Engineer: The target is a PEGA domain-containing protein from Gammaproteobacteria: MPIYAIVEDDGTISRVHSTPDLYVEASPDVTDATHYYDRDSREIREKLPAEVSASVDGLTITLVGVPVGALVDIRGHRQQAESDTLTVEVDAPGQYDIRVHGVPRYLDAALTVEV

The starting binder is a nanobody: QVQLVESGGGLVQPGGSLRLSCAASGSLFEYDTMGWYRQAPGKQRELVAHITDSGSTKYADSVKGRFTISRDNAKNTVYLQMNSLKPEDTAVYYCNEKPQKIRFVGAPYEEPEDSWGQGTQVTVSS

In silico complex, binder last:
Amino acid sequence: MPIYAIVEDDGTISRVHSTPDLYVEASPDVTDATHYYDRDSREIREKLPAEVSASVDGLTITLVGVPVGALVDIRGHRQQAESDTLTVEVDAPGQYDIRVHGVPRYLDAALTVEV
Amino acid sequence: QVQLVESGGGLVQPGGSLRLSCAASGSLFEYDTMGWYRQAPGKQRELVAHITDSGSTKYADSVKGRFTISRDNAKNTVYLQMNSLKPEDTAVYYCNEKPQKIRFVGAPYEEPEDSWGQGTQVTVSS
């Protein structure tokens, strides 16, 4: 019996079920963490790596390679990126964990930045 | 809304010890600078000690070597261990939370304000 993925409007795979509503046939190795549905090709595809990198100048962190539309999380603060570059000013030295997520065709990215 | 609740105050003889606690709710406690201030009758509020998110500490000269500030991020609690208490330590002790400032350049930004507890009375008297 085929396995089906539930596809959200943004291409996110939310769950795999055996009952169709708006479902796409999928191989058993598909997960919402590793794959997305491409509506143009009408296929489930592997997510792309997000090649996000960070540079630090004083108390300023600059992220480049951010997928446009991604959510960027840092210490409980969240911003949606409007371009592939995002600049964050912090007020203290320290280790900052940054998560970039929320664009279905991209894998989540995590960075640890020393300021 | 951040709320800070102090406890551990009381009456103690000179040379005694007390441990103050401040429990925080509604905040990202682990990233904030936490502090203790005190105000004696007729005096201005003064810094006693603070501790940063990285664990760096600062003490008023009048309490160095006698008081120790510490934090427990798992419990969202900051402590003040007060040893060798003197009558001049008599005051209302206030917990302070200074939120970390993080700004996304080009996004709307609202500067966070410090939070204060209601205070706990410490009285050092024979």
């Amino acid at each position: 019996m085929p396995i089906y993925a539930i596809v959200e409007d943004d291409g996110t795979i939310s769950r795999v079920h055996s009952t169709p509503d708006l479902y796409v046939e999928a191989s058993p190795d598909v997960t919402d963490a590793t794959h997305y549905y491409d509506r143009d090709s009408r296929e489930i595809r592997e997510k792309l790596p997000a090649e996000v990198s960070a540079s630090v100048d004083g108390l300023t962190i600059t992220l480049v390679g951010v997928p446009v539309g991604a959510l960027v999380d840092i210490r409980g603060h969240r911003q949606q990126a409007e371009s592939d570059t995002l600049t964050v000013e912090v007020d203290a030295p320290g280790q900052y964990d940054i998560r970039v997520h929320g664009v279905p065709r991209y894998l989540d990215a995590a960075l640890t930045v020393e300021v | 809304q951040v709320q800070l609740v102090e406890s551990g105050g009381g009456l103690v003889q000179p040379g005694g010890s007390l441990r103050l606690s401040c429990a925080a709710s509604g905040s990202l406690f682990e990233y904030d600078t936490m502090g203790w201030y005190r105000q004696a009758p007729g005096k201005q509020r003064e810094l006693v000690a603070h501790i940063t998110d990285s664990g760096s500490t600062k003490y008023a000269d009048s309490v160095k070597g006698r008081f120790t500030i510490s934090r427990d991020n798992a419990k969202n609690t900051v402590y003040l261990q007060m040893n060798s208490l003197k009558p001049e330590d008599t005051a209302v002790y206030y917990c302070n939370e200074k939120p970390q400032k993080i700004r996304f350049v080009g996004a709307p930004y609202e500067e966070p304000e410090d939070s204060w507890g209601q205070g706990t009375q410490v009285t050092v008297s024979s």

Where do they meet?

Analyst: Mainly, the binder's CDR3 lies along the target's Ile74 to Gln79 and Leu86 to Asp91, near Tyr96. Numbering is sequential along each chain, not an antibody scheme. Here, residues 72 to 96 are always the target's and all others the binder's. Every structure and outcome is computed, not measured.

Engineer: The first trial is Ile102→Leu + Phe104→Val. In CDR3, Ile102 touches Ile74, Arg75 and His77, while Phe104 spans Ile74, His77 to Gln79, Leu86 and Val88.

Analyst: Predicted affinity is about unchanged, so the baseline stays. Val104 reaches only Gln79 and Leu86, but Leu102 picks up Val88 and Val90, perhaps compensating.

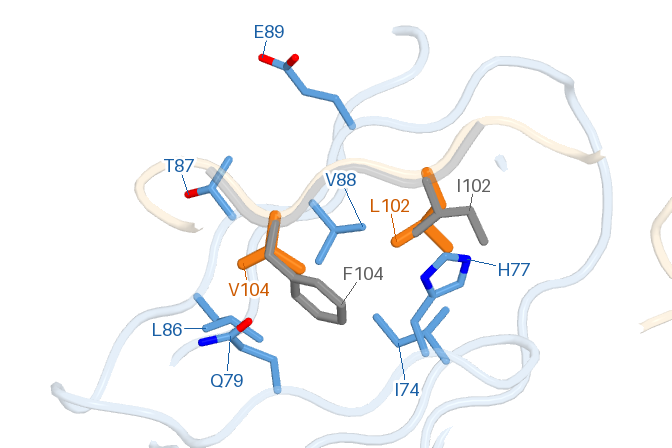
Phe104→Val + Ile102→Leu near Ile74 and Val88, with old side chains gray, new ones orange and target residues blue. In every panel, a dashed line is a polar contact in that particular model; a bond that most other predictions lack is treated as absent in the text.

Engineer: What about Ile102→Val + Val105→Asn + Ala107→Ser? Val105 pairs backbones with Thr87 and touches Glu89; Ala107 grazes Gln79.

Analyst: Predicted affinity decreases. Val102 keeps only His77, and Asn105 retains the pairing without the packing. Reduced nonpolar contact may be responsible.

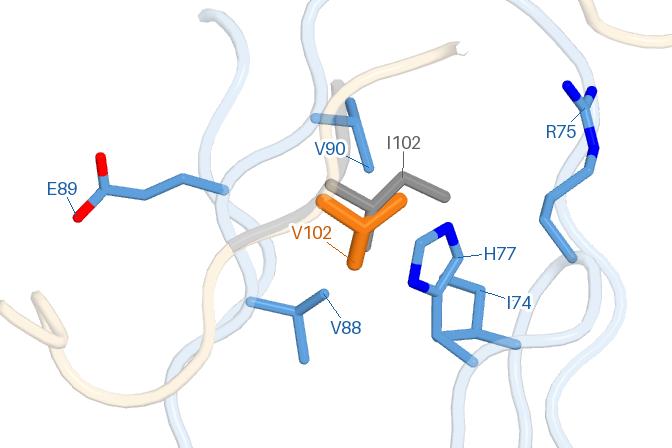
Ile102→Val beside Ile74, Arg75 and His77.

Engineer: Next is Gln100→Trp + Ile102→Tyr + Phe104→Leu. Gln100 hydrogen-bonds to Arg75, Asp91 and Tyr96.

Analyst: This set decreases predicted affinity. The new rings pack broadly, but Trp100 lacks the Arg75 hydrogen bond and Leu104 touches only Leu86. Added bulk apparently cannot offset those losses.

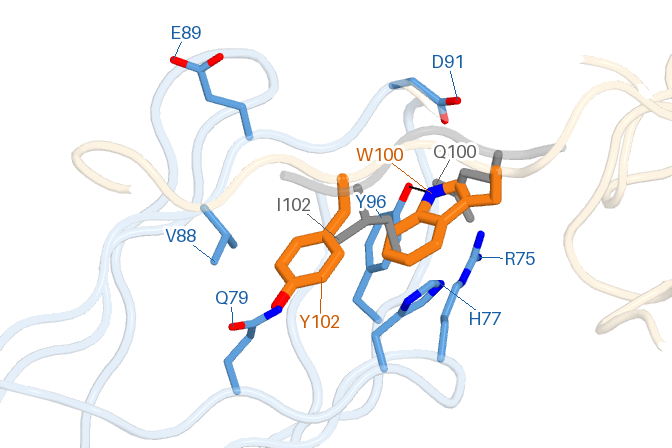
Gln100→Trp + Ile102→Tyr near Arg75, Gln79 and Tyr96.

Engineer: And Arg103→His + Phe104→Gly? Arg103 has backbone pairing and a salt bridge with Glu89.

Analyst: Again predicted affinity decreases. The pairing survives, but the salt bridge goes. Glycine bonds to Gln79 through its backbone, yet probably leaves the nonpolar patch under Phe104 uncovered.

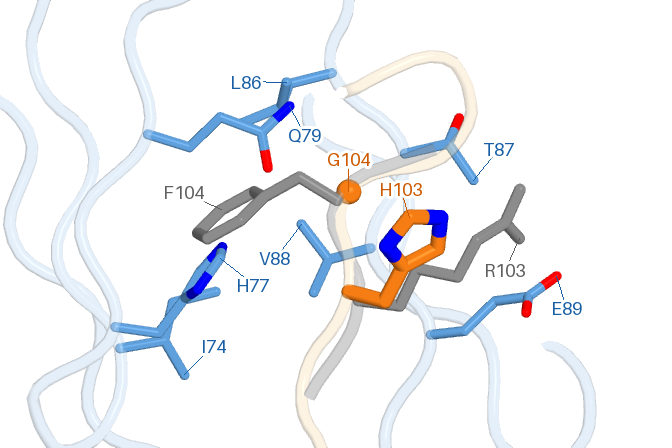
Phe104→Gly + Arg103→His near Ile74, Val88 and Glu89.

Engineer: Consider Tyr31→Phe + Pro99→Asn + Arg103→Leu. Tyr31, in CDR1, rests against Arg75; Pro99 brushes Asp91.

Analyst: Predicted affinity decreases. Phe31 keeps its contact, Leu103 packs against Glu89 without a salt bridge, and Ile102 loses Arg75. Removing proline might also loosen CDR3.

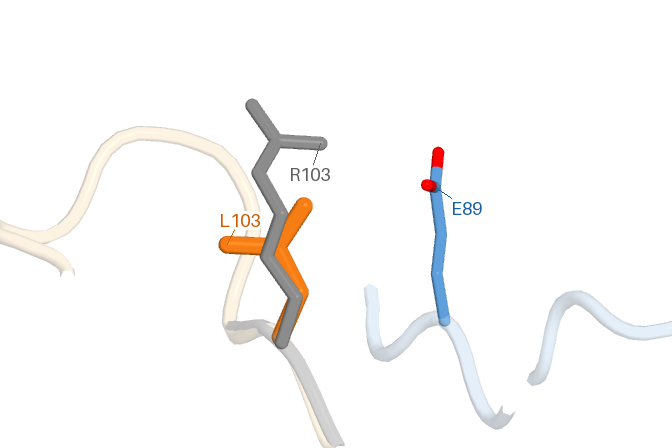
Arg103→Leu beside Glu89.

Engineer: How does Pro99→Asn + Ile102→Gln + Phe104→Ser fare? The latter two positions cover Ile74 and His77.

Analyst: Predicted affinity decreases sharply, and no reliable binding arrangement emerges. Polar side chains plausibly suit this largely nonpolar patch poorly.

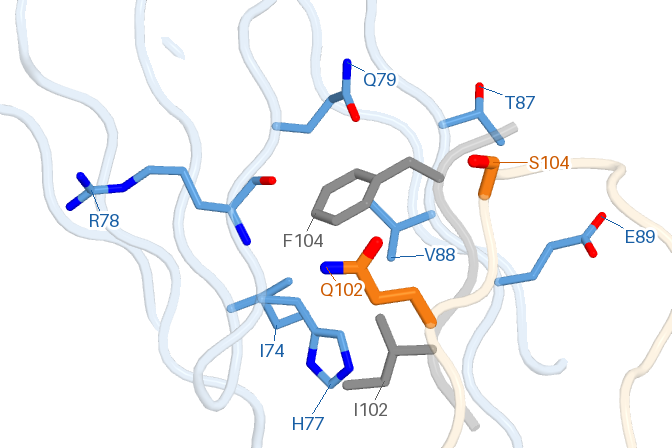
Phe104→Ser + Ile102→Gln laid onto the earlier pose, near Ile74 and Val88.

Engineer: Then Tyr31→Ile + Phe104→Leu + Ala107→Val, at the Arg75 contact, the nonpolar patch and the edge of Gln79?

Analyst: There is a large decrease in predicted affinity. Ile31 still touches Arg75, and Val107 packs against Gln79. Leu104 keeps only Gln79 and Leu86, but so does valine in the first trial, so the contacts don't explain the size.

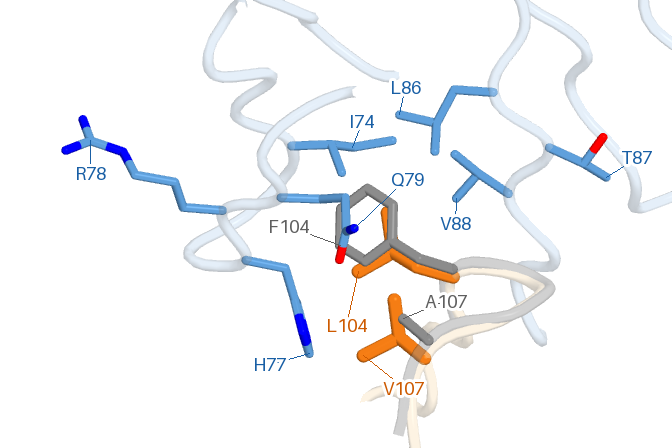
Phe104→Leu + Ala107→Val near Gln79 and Leu86.

Engineer: Take Leu28→Thr + Tyr31→Ile + Gln100→Met. Leu28, in CDR1, skims Arg75 and Gly76.

Analyst: Predicted affinity decreases. CDR1 nearly loses touch with Arg75. Met100 packs against Arg75 and Tyr96 without glutamine's hydrogen bonds, a likely cost in this polar corner.

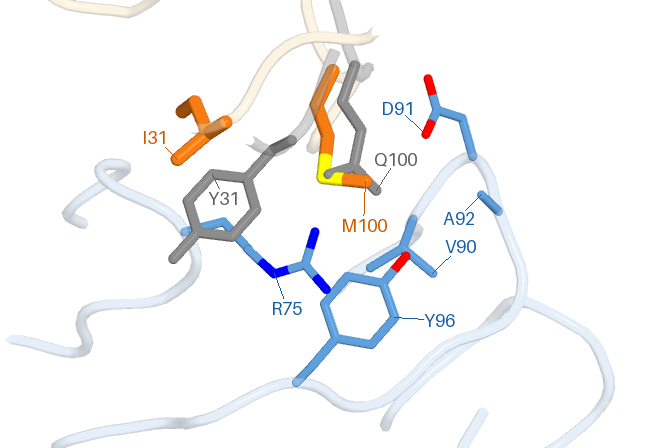
Gln100→Met + Tyr31→Ile near Arg75, Asp91 and Tyr96.

Engineer: What of Gln100→Ser + Ile102→Tyr, where the old residues share Arg75?

Analyst: The pair decreases predicted affinity. Tyr102 spreads to Asp91 and Tyr96, but Ser100 only touches His77, and Lys101 loses backbone pairing with Asp91. Serine seems too short to replace glutamine's bonds.

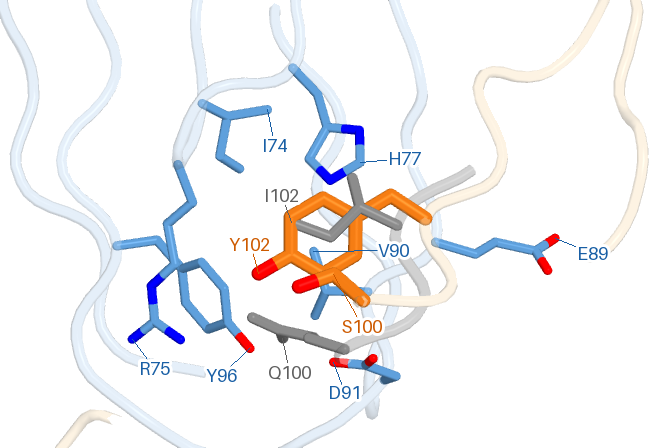
Ile102→Tyr + Gln100→Ser near His77, Asp91 and Tyr96.

Engineer: Now Tyr31→Gln + Gln100→Lys + Phe104→Leu, covering Arg75 contacts and the nonpolar patch.

Analyst: Predicted affinity decreases steeply, with no dependable placement of the binder. Lysine near Arg75 could be repelled, though its effect isn't isolated.

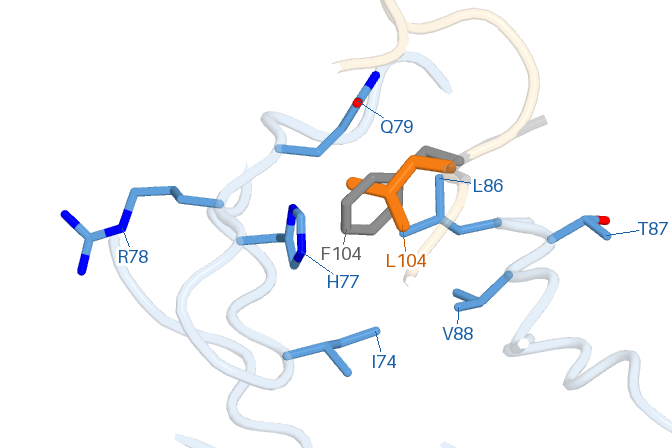
Phe104→Leu near Ile74, His77 and Val88.

Engineer: And Asp53→Gly + Ala107→Pro? Asp53, in CDR2, forms a salt bridge with Arg75; Ala107 has only its faint Gln79 contact.

Analyst: Predicted affinity increases, and this becomes the baseline. Despite losing the salt bridge, the binder gains elsewhere: Pro107 packs against Gln79 and Glu82 and hydrogen-bonds to Gln79 through its backbone, Leu28 settles against Arg75, and Gln100 bonds to His77. Proline may steady the loop, but either replacement could be responsible.

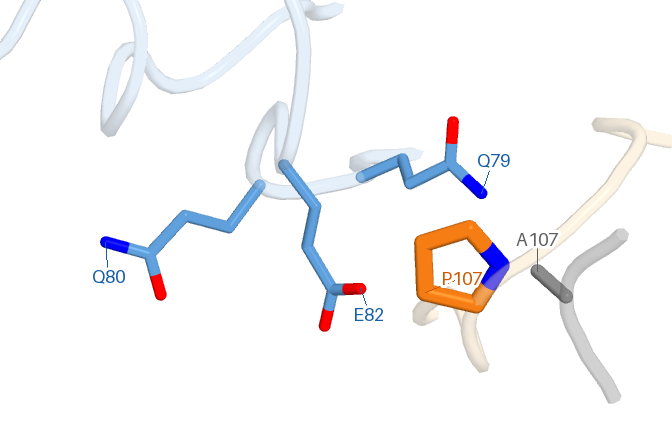
Ala107→Pro beside Gln79, Gln80 and Glu82.

Engineer: From there, Leu28→Ile + Glu110→Pro + Pro112→Gly? Leu28 touches Arg75. Further along CDR3, Glu110 pairs backbones with Arg78, and Pro112 lies against Gly76 and His77.

Analyst: A large decrease in predicted affinity follows, and the complex becomes uncertain. Proline lacks a backbone amide hydrogen, which may break the pairing, while glycine adds flexibility.

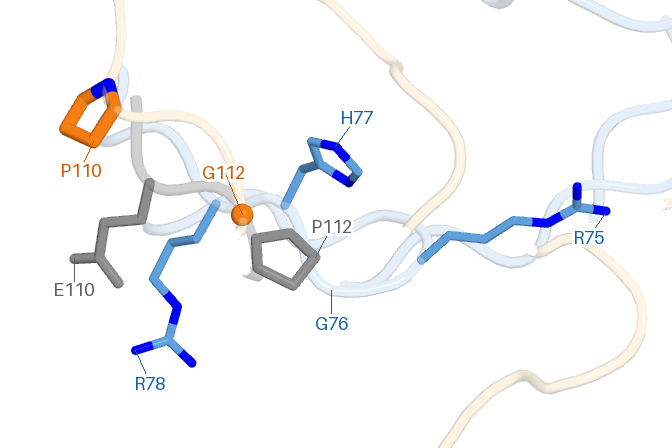
Glu110→Pro + Pro112→Gly laid onto the earlier pose, near Gly76, His77 and Arg78.

Engineer: What about Glu110→Val + Glu111→Leu, which contact Arg78 and His77 respectively?

Analyst: Predicted affinity decreases greatly. Neither new residue holds the target, and Val105 and Pro107 lose their bonds to Gln79. This stretch appears to lift away, perhaps because glutamate better suits the positive Arg78.

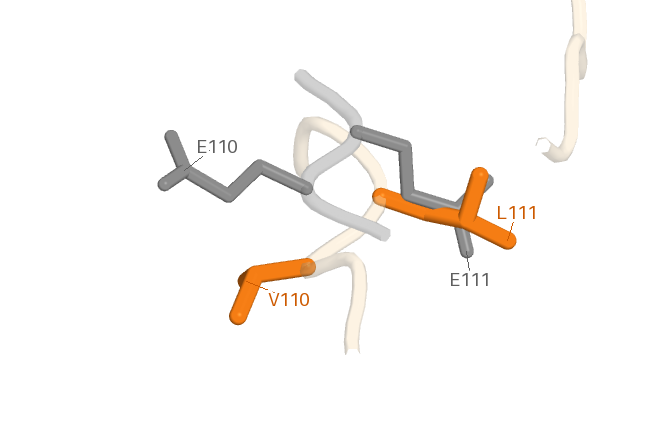
Glu110→Val + Glu111→Leu with the old binder laid onto the new pose and no target residue close enough to draw.

Engineer: Next, Pro107→Ser + Pro108→Glu + Glu110→Asp. Pro107 packs against Gln79, Pro108 grazes it, and Glu110 holds Arg78.

Analyst: Predicted affinity decreases. Ser107 bonds to Gln79, but Glu108 and Asp110 make no lasting contact, and Tyr109 leaves Gln79. Keeping the charge at 110 isn't enough here; the prolines may help position the loop.

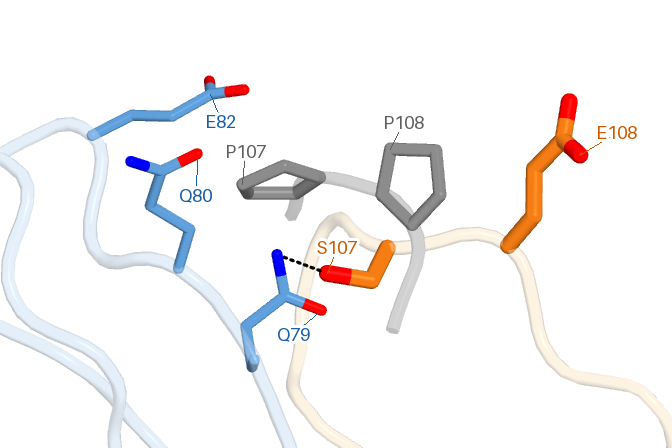
Pro107→Ser + Pro108→Glu near Gln79 and Glu82.

Engineer: How about Arg103→Tyr + Gly106→Pro + Glu111→Ser? Arg103 bridges to Glu89, Gly106 brushes Gln79, and Glu111 touches His77.

Analyst: Together they increase predicted affinity and become the baseline. Tyr103 keeps the backbone pairing without the salt bridge, and Ser111 only grazes His77. Backbone bonds to Gln79 shift from Val105 and Pro107 to Pro106 and Pro108. A stiffer turn may help, though no replacement is tested alone.

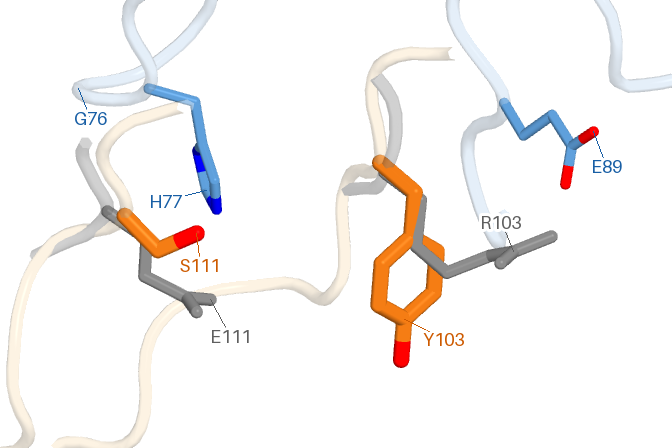
Arg103→Tyr + Glu111→Ser near Glu89 and His77.

Engineer: And Lys101→Arg + Phe104→Leu + Pro112→Ala? Lys101 holds Asp91, Phe104 now also reaches Val72, and Pro112 touches Gly76 and His77.

Analyst: Predicted affinity decreases. Ala112 keeps its contacts and adds a backbone bond to His77, but Arg101 hardly meets Asp91 and Leu104 retains only Ile74 and Gln79. Those losses probably dominate.

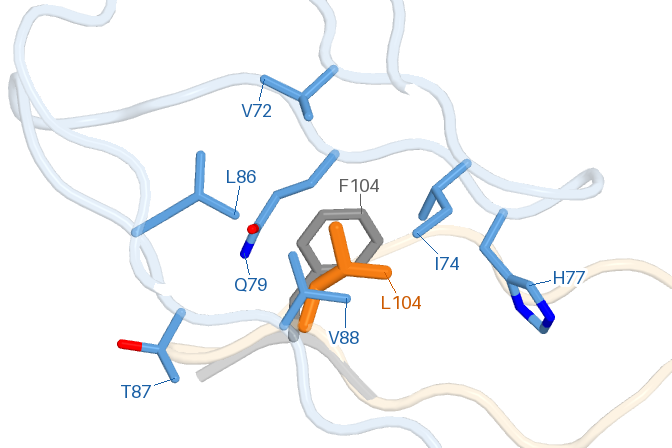
Phe104→Leu near Val72, Ile74 and Gln79.

Engineer: Which design is best overall?

Analyst: The one carrying Asp53→Gly + Arg103→Tyr + Gly106→Pro + Ala107→Pro + Glu111→Ser. Its interface is confidently modelled, with a large increase in predicted affinity over the start.

Its sequence is: QVQLVESGGGLVQPGGSLRLSCAASGSLFEYDTMGWYRQAPGKQRELVAHITGSGSTKYADSVKGRFTISRDNAKNTVYLQMNSLKPEDTAVYYCNEKPQKIYFVPPPYESPEDSWGQGTQVTVSS

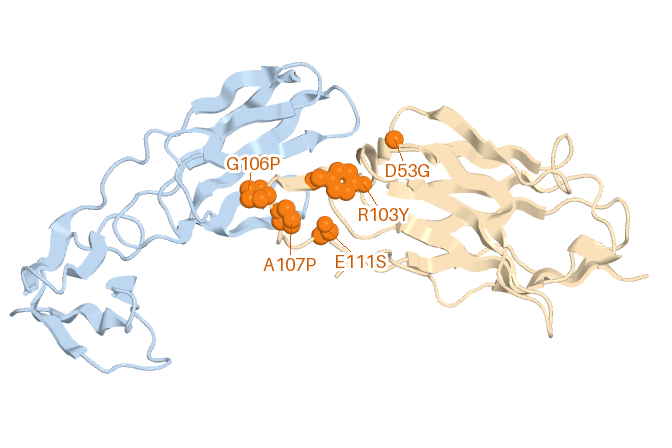
The final complex, with target pale blue, binder pale orange and changed side chains as orange spheres.

Engineer: What does this target want from a binder?

Analyst: The predictions favor a CDR3 that pairs backbones with the target's strands: 103 with Glu89, 105 with Thr87 and 110 with Arg78. They favor glutamine at 100 for hydrogen bonds to Arg75, Asp91 and Tyr96, lysine at 101 against Asp91, and nonpolar Ile102 and Phe104 over Ile74, Val88 and Val90. A proline-rich turn suits Gln79, Pro112 covers Gly76 and His77, and Leu28 and Tyr31 flank Arg75. The salt bridges from 53 and 103 appear dispensable.

Since replacements come in groups, the warnings are inferences: avoid polar residues at 102 and 104, losing the hydrogen bonds at 100, and disturbing Glu110. Shrinking Phe104 looks risky too, breaking even only as valine alongside Leu102.